Engineer: The target is the [NiFe] hydrogenase maturation protein HypC from Thermococcus.

Target sequence: MALMLAGRVVEVRDGKAIVDVDGQLREAKLDFVRNVKPGDYVKIYYGIVLEKVTREEAEETLARCSYHRSSKLELTFTVSNLKF

Starting minibinder: SGQEKLERFKVVLREKLEEALGKAKSPAERLSFIDVLRMLERIAERAVKEGEHVDRILAIMNPIMEKMAA

Predicted complex (target, then binder):
Amino acid sequence: MALMLAGRVVEVRDGKAIVDVDGQLREAKLDFVRNVKPGDYVKIYYGIVLEKVTREEAEETLARCSYHRSSKLELTFTVSNLKF
Amino acid sequence: SGQEKLERFKVVLREKLEEALGKAKSPAERLSFIDVLRMLERIAERAVKEGEHVDRILAIMNPIMEKMAA
Repeated sequence: MALMLAGRVVEVRDGKAIVDVDGQLREAKLDFVRNVKPGDYVKIYYGIVLEKVTREEAEETLARCSYHRSSKLELTFTVSNLKF
Repeated sequence: SGQEKLERFKVVLREKLEEALGKAKSPAERLSFIDVLRMLERIAERAVKEGEHVDRILAIMNPIMEKMAA
């Protein structure tokens, strides 16, 4: 699997971020990006945070991997996240 | 020099992108590969500009590029 993931940082410790990706918590290393804080949005590839991004960019990235579809399905994506 | 390492890295990076795009199975995967390469390029450029440990940064990127092209 080779998809870019994105999410909101929930916790930072020991050089790693815990990121909420589509309702699932994932651990990612902070080798490239400094000064990451809870509440930041990030993109992740192969378990490494590549960049801090805007909320809008994170949502676009998630729509790419979770919903390969129209903008109507992006609203459905939001509801699905609340069910996890 | 750092700049020379960056230029060589960009050549390898673009070659890996071409390989990955040739293997991509979906539009989402193609966009992810493009995003990854664009981001790695920016990280490398920043490392050179700010005088960071360029060799270390590039060494961390190599496995990512190999996984992408695999």

Analyst: All structures and binding effects here are computed predictions, not measurements.

Engineer: In the first step, does V36E leave predicted binding unchanged? Binder Val36, in helix 2, rests against target Met4 and Tyr45.

Analyst: No, predicted binding goes down, and the variant has no reliable placement on the target. Burying a charge against these nonpolar surfaces is probably costly. The starting design remains the reference, our best so far.

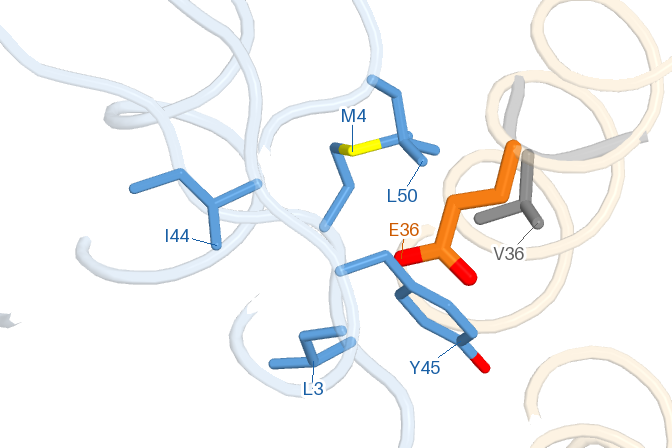
V36E overlaid on the reference pose, with the old side chain gray, the new one orange, and target residues including Met4 and Tyr45 blue. Dashes in these pictures mark polar contacts in a single prediction; some don't hold up in repeat predictions, and the text doesn't count them.

Engineer: Binder Lys67, in helix 3, lies against target Tyr46. Could K67E cost the binder some grip?

Analyst: No, the modelled grip tightens. Glu67 keeps that contact, adds target Tyr45 and Ala2, and hydrogen-bonds to the Ala2 backbone, which may anchor this end of the helix. K67E joins the reference.

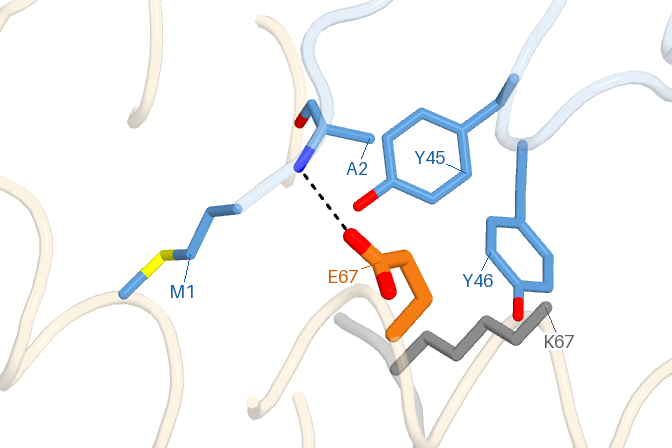
K67E beside target Met1, Ala2, Tyr45 and Tyr46.

Engineer: In binder helix 2, Arg42 forms a salt bridge with target Glu51, and Arg46 hydrogen-bonds to the backbone of target Phe32. Is R42W/R46M bad news for binding?

Analyst: Yes, very bad news in the prediction, and no convincing complex emerges. Losing both polar links is a likely cause, though the two mutations cannot be judged separately.

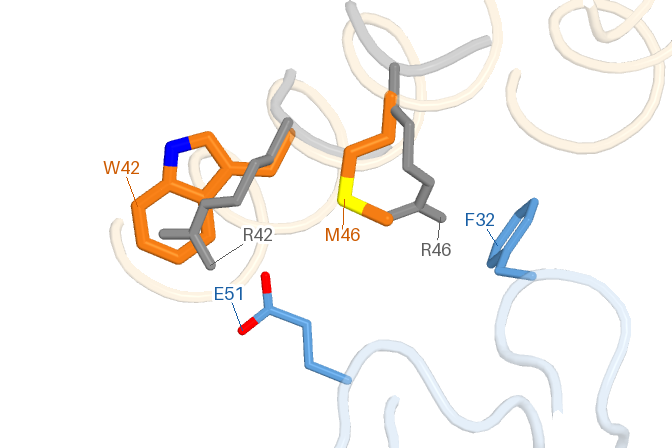
R42W/R46M overlaid near target Phe32 and Glu51.

Engineer: Binder Ile43, in helix 2, contacts target Phe32. Does I43M retain, exceed or fall short of the reference's binding?

Analyst: It is predicted to fall far short, with no dependable binding arrangement. Methionine is also hydrophobic, so the site may need isoleucine's compact, branched shape.

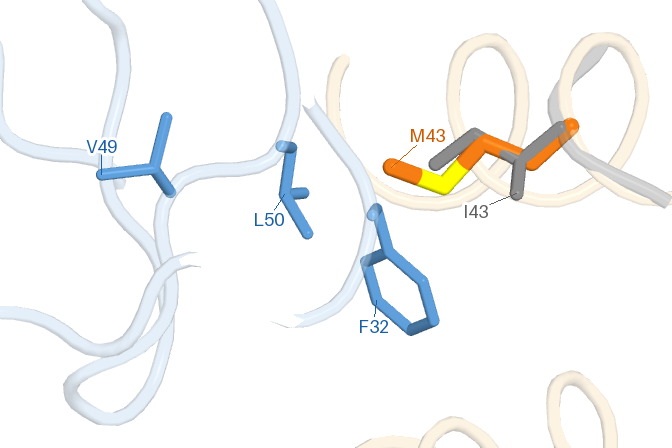
I43M overlaid near target Phe32, Val49 and Leu50.

Engineer: Binder Met39 touches target Met4, Lys43, Leu50 and Glu51, while binder Ile64 sits against target Phe32, Tyr45 and Ile48. Does M39H/I64T leave binding unchanged?

Analyst: No, computed binding drops sharply, and the binder's placement becomes uncertain. Added polarity probably disrupts the hydrophobic face of helices 2 and 3, but either mutation could be responsible.

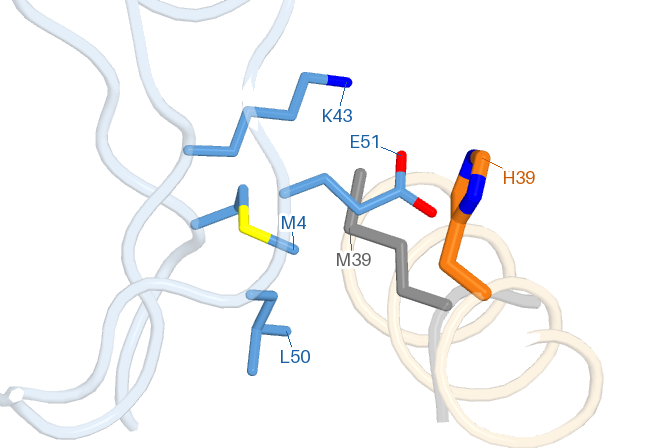
M39H overlaid among target Met4, Lys43, Leu50 and Glu51.

Engineer: Ala70, at the binder's tail, only grazes target Met1. Could A70V cost some grip?

Analyst: Yes, the predicted grip loosens, and no trustworthy complex forms. So marginal a contact does not explain the loss.

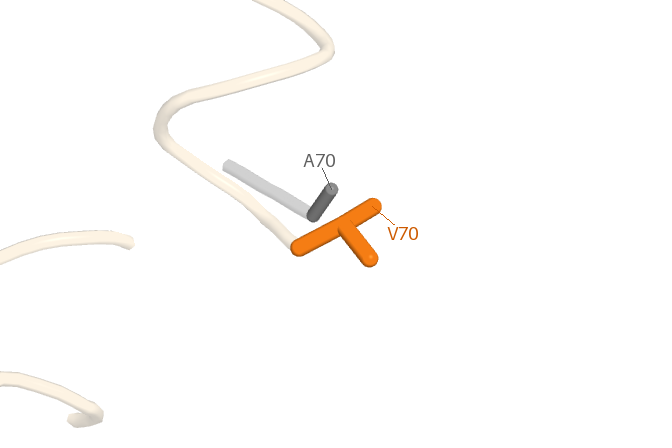
A70V, with no target residue near enough to draw.

Engineer: Binder Met39 still meets target Met4, Lys43, Leu50 and Glu51, and binder Ile57, in helix 3, meets target Phe32. Is M39A/I57Y bad news for binding?

Analyst: No, the prediction is good news, and both mutations enter the reference. Ala39 keeps only target Leu50 and Glu51, while Tyr57 lies against Phe32. Binder Ser32 loses its packing with target Met4, as does binder Glu67 with target Ala2. Aromatic pairing or relief of crowding might outweigh those losses, but neither mutation is tested alone.

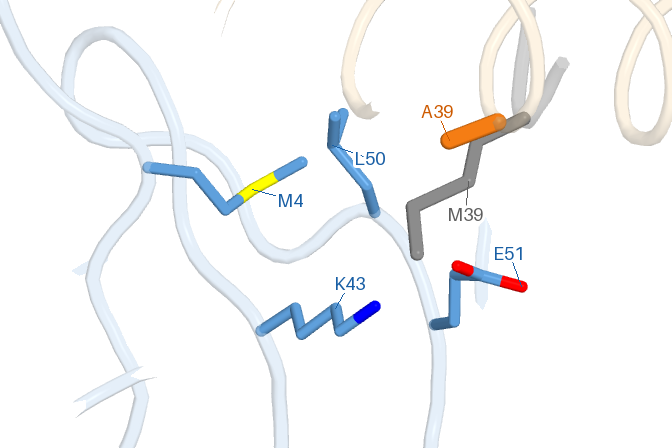
M39A beside target Met4, Lys43, Leu50 and Glu51.

Engineer: Binder Ser32 touches target Leu3 and hydrogen-bonds to the Met4 backbone, and binder Ala39 contacts target Leu50 and Glu51. Does S32L/A39N match, exceed or fall short of the reference?

Analyst: Its expected binding falls far short, without a credible docked structure. Leucine cannot make serine's side-chain hydrogen bond, and asparagine may be too polar beside target Leu50. Their shares of the loss are unknown.

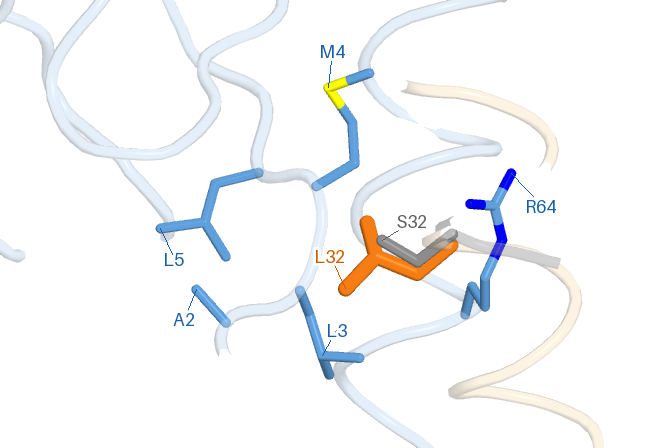
S32L overlaid near target Leu3, Met4 and Arg64.

Engineer: Binder Glu41, in helix 2, has no consistent target contact. Does E41L leave binding unchanged?

Analyst: No, predicted binding goes up, and E41L is carried forward. Leu41 merely brushes target Lys83, so the benefit may be indirect, perhaps a steadier helix. Binder Leu40 now meets target Leu50, and binder Asp35 settles against target Lys43, although it also nears the like-charged target Glu51.

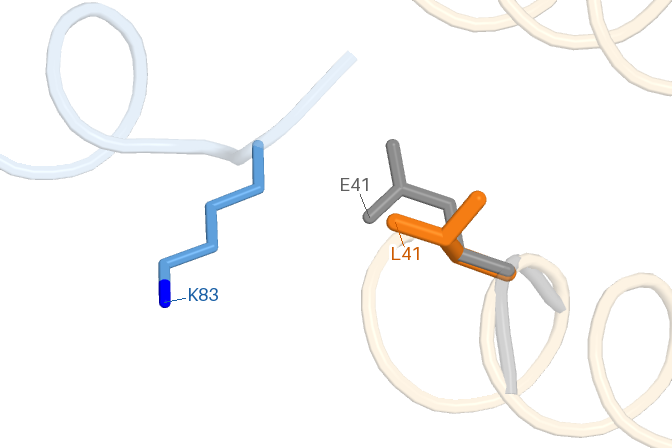
E41L near target Lys83, with the old binder overlaid on the new pose.

Engineer: Binder Glu67 leans on target Tyr45 and Tyr46. Could E67G weaken the grip?

Analyst: Yes, the modelled grip loosens. Gly67 makes no lasting contact, and although binder Ile64 gains target Tyr46, binder Leu40 loses target Leu50. Glycine offers the tyrosines no side chain and may also fray the helix.

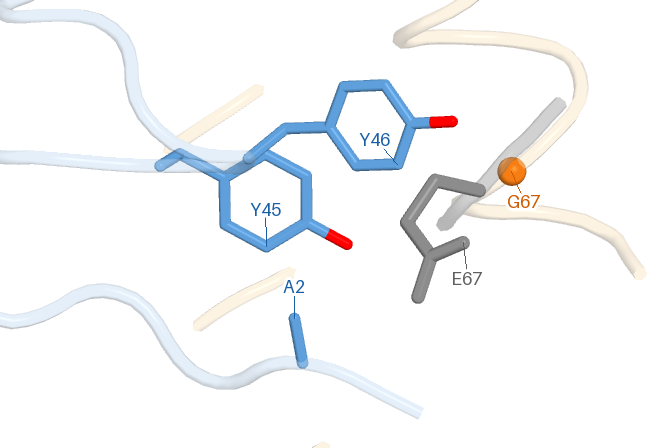
E67G beside target Ala2, Tyr45 and Tyr46.

Engineer: Binder Ile34, in helix 2, has no regular partner on the target. Is I34V bad news for binding?

Analyst: No, it is predicted to be neither good nor bad. Val34 contacts target Phe77, but swapping similar branched side chains seems to matter little here. The reference keeps Ile34.

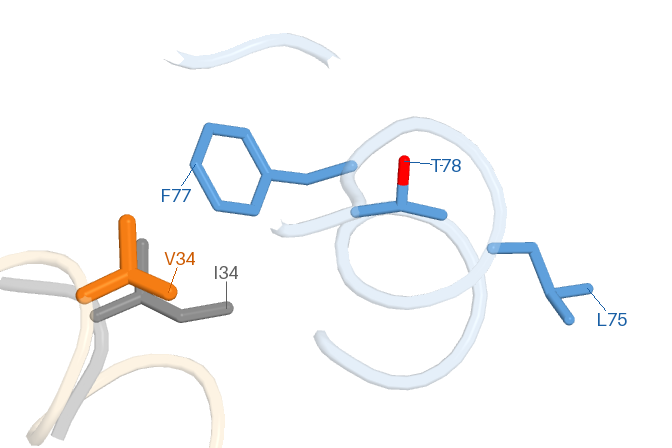
I34V near target Leu75, Phe77 and Thr78.

Engineer: Binder Met68, in helix 3, rests on target Tyr45. Does M68S retain, exceed or fall short of the reference's binding?

Analyst: It falls far short in the prediction. Ser68 still touches Tyr45 and adds a backbone hydrogen bond to it. Binder Glu29 and Leu41 gain target Met1 and Phe84 respectively, while binder Leu40 loses target Leu50. The additions apparently cannot replace methionine's larger nonpolar surface against the ring.

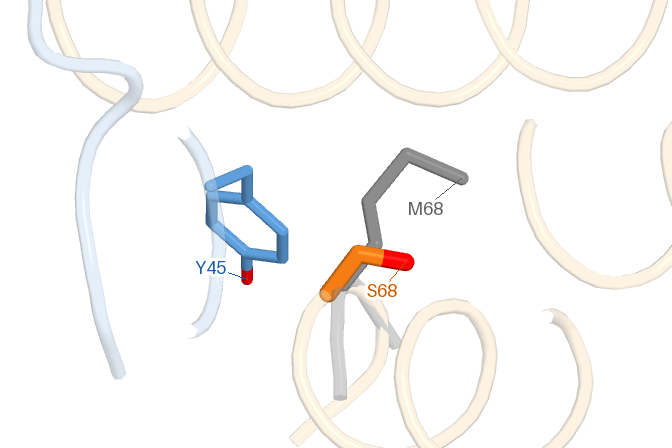
M68S beside target Tyr45.

Engineer: Binder Arg14, in helix 1, lies along target Phe84. Does R14G leave binding unchanged?

Analyst: No, computed binding goes down. Gly14 has no stable target contact. The long arginine side chain probably helps cover the ring, and glycine may weaken helix 1.

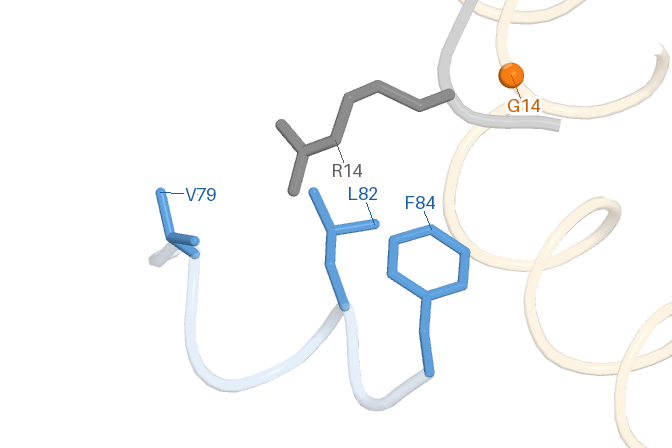
R14G near target Val79, Leu82 and Phe84.

Engineer: Binder Tyr57 presses against target Phe32. Could Y57R cost some grip?

Analyst: Yes, the predicted grip loosens greatly. Arg57 hardly reaches Phe32, and binder Ile60 loses target Asp31. Both isoleucine and tyrosine sit against that ring, suggesting that it needs a largely nonpolar partner.

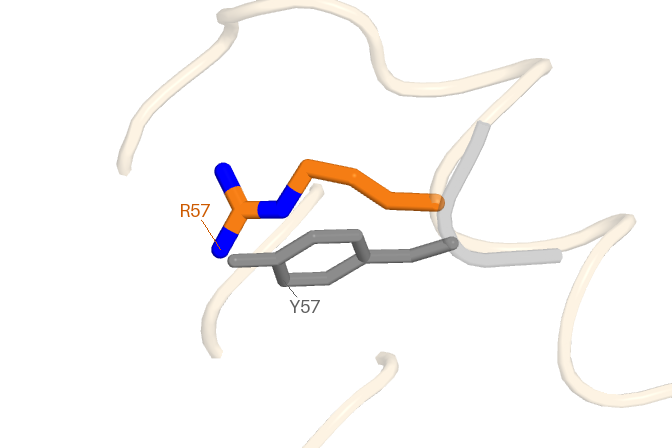
Y57R, with the old binder overlaid on the new pose and no target residue near enough to draw.

Engineer: In binder helix 2, Glu29 contacts target Leu3, and Leu37 contacts target Leu82. Is E29L/L37A bad news for binding?

Analyst: No, it is good news for modelled binding, and the pair joins the reference. Leu29 covers target Met1 and Leu3. Ala37 only skims target Leu82, while binder Leu13 and Leu17 gain target Phe84. Leucine may suit the target's hydrophobic N-terminus, and alanine may make room for its tail, but the effects cannot be separated.

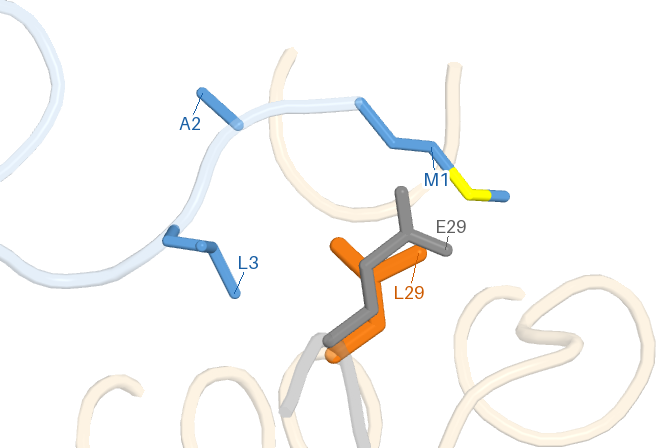
E29L beside target Met1, Ala2 and Leu3.

Engineer: Binder Leu13 touches target Phe84, and binder Pro27, early in helix 2, just reaches target Glu74. Does L13M/P27T retain, exceed or fall short of the reference's binding?

Analyst: It retains about the same predicted binding, so the reference stands. Met13 keeps Phe84, while Thr27 sits against target Glu74 and hydrogen-bonds to it and to the backbone of target Ser70. Those bonds may do little more than replace bonds to water.

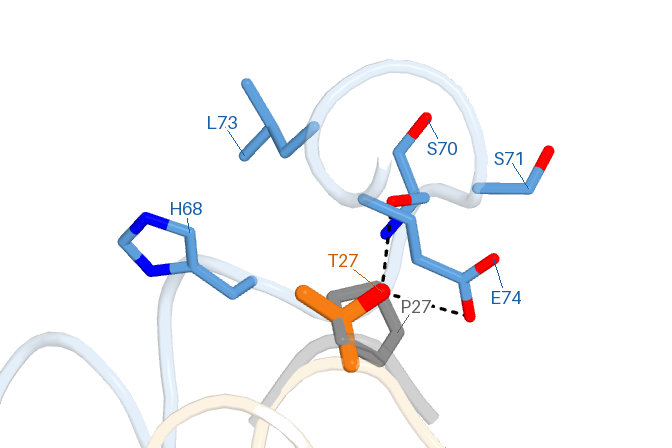
P27T near target Ser70, Leu73 and Glu74.

Engineer: Which design is best overall?

Analyst: The one carrying E29L/L37A/M39A/E41L/I57Y/K67E, which is predicted to bind far better than the start and has a confidently modelled interface.

Final sequence: SGQEKLERFKVVLREKLEEALGKAKSPALRLSFIDVARALLRIAERAVKEGEHVDRYLAIMNPIMEEMAA

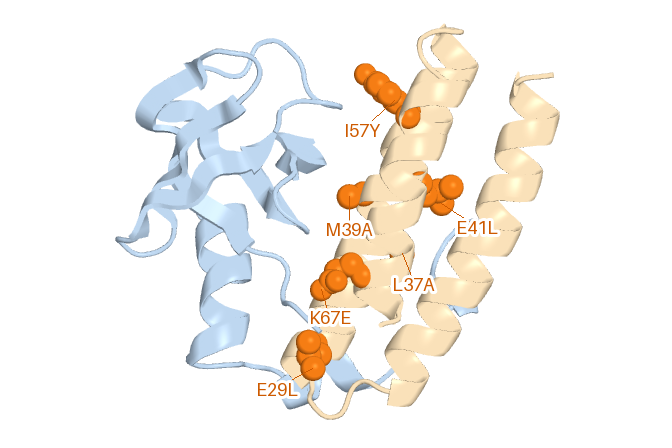
The final complex, with the target pale blue, the binder pale orange, and side chains that differ from the start as orange spheres.

Engineer: What does this target want from a binder?

Analyst: The predictions favor a broad, well-fitted hydrophobic face. Binder Ile43, Tyr57, Ile60, Met61 and Ile64 gather around target Phe32, while binder Val36, Ile64 and Met68 cover target Tyr45. Binder helix 1, including Arg14, cradles target Phe84. Leucine is favored at binder position 41, as are leucine at 29 and small side chains at 37 and 39, although those three are supported only by paired mutations.

Polar contacts complete the face. Binder Ser32 hydrogen-bonds to the backbone of target Met4, binder Asp35 pairs with target Lys43 and Arg64, and binder Arg42 pairs with target Glu51. At binder position 67, beside the target's tyrosines, glutamate is preferred to lysine or glycine.

The predictions argue against glutamate at binder position 36, arginine at 57, flexible methionine at 43, a small polar side chain at 68, glycine at 14 and, for unclear reasons, valine at 70. They also suggest that an extra hydrogen bond need not help, especially when it comes at the cost of nonpolar contact.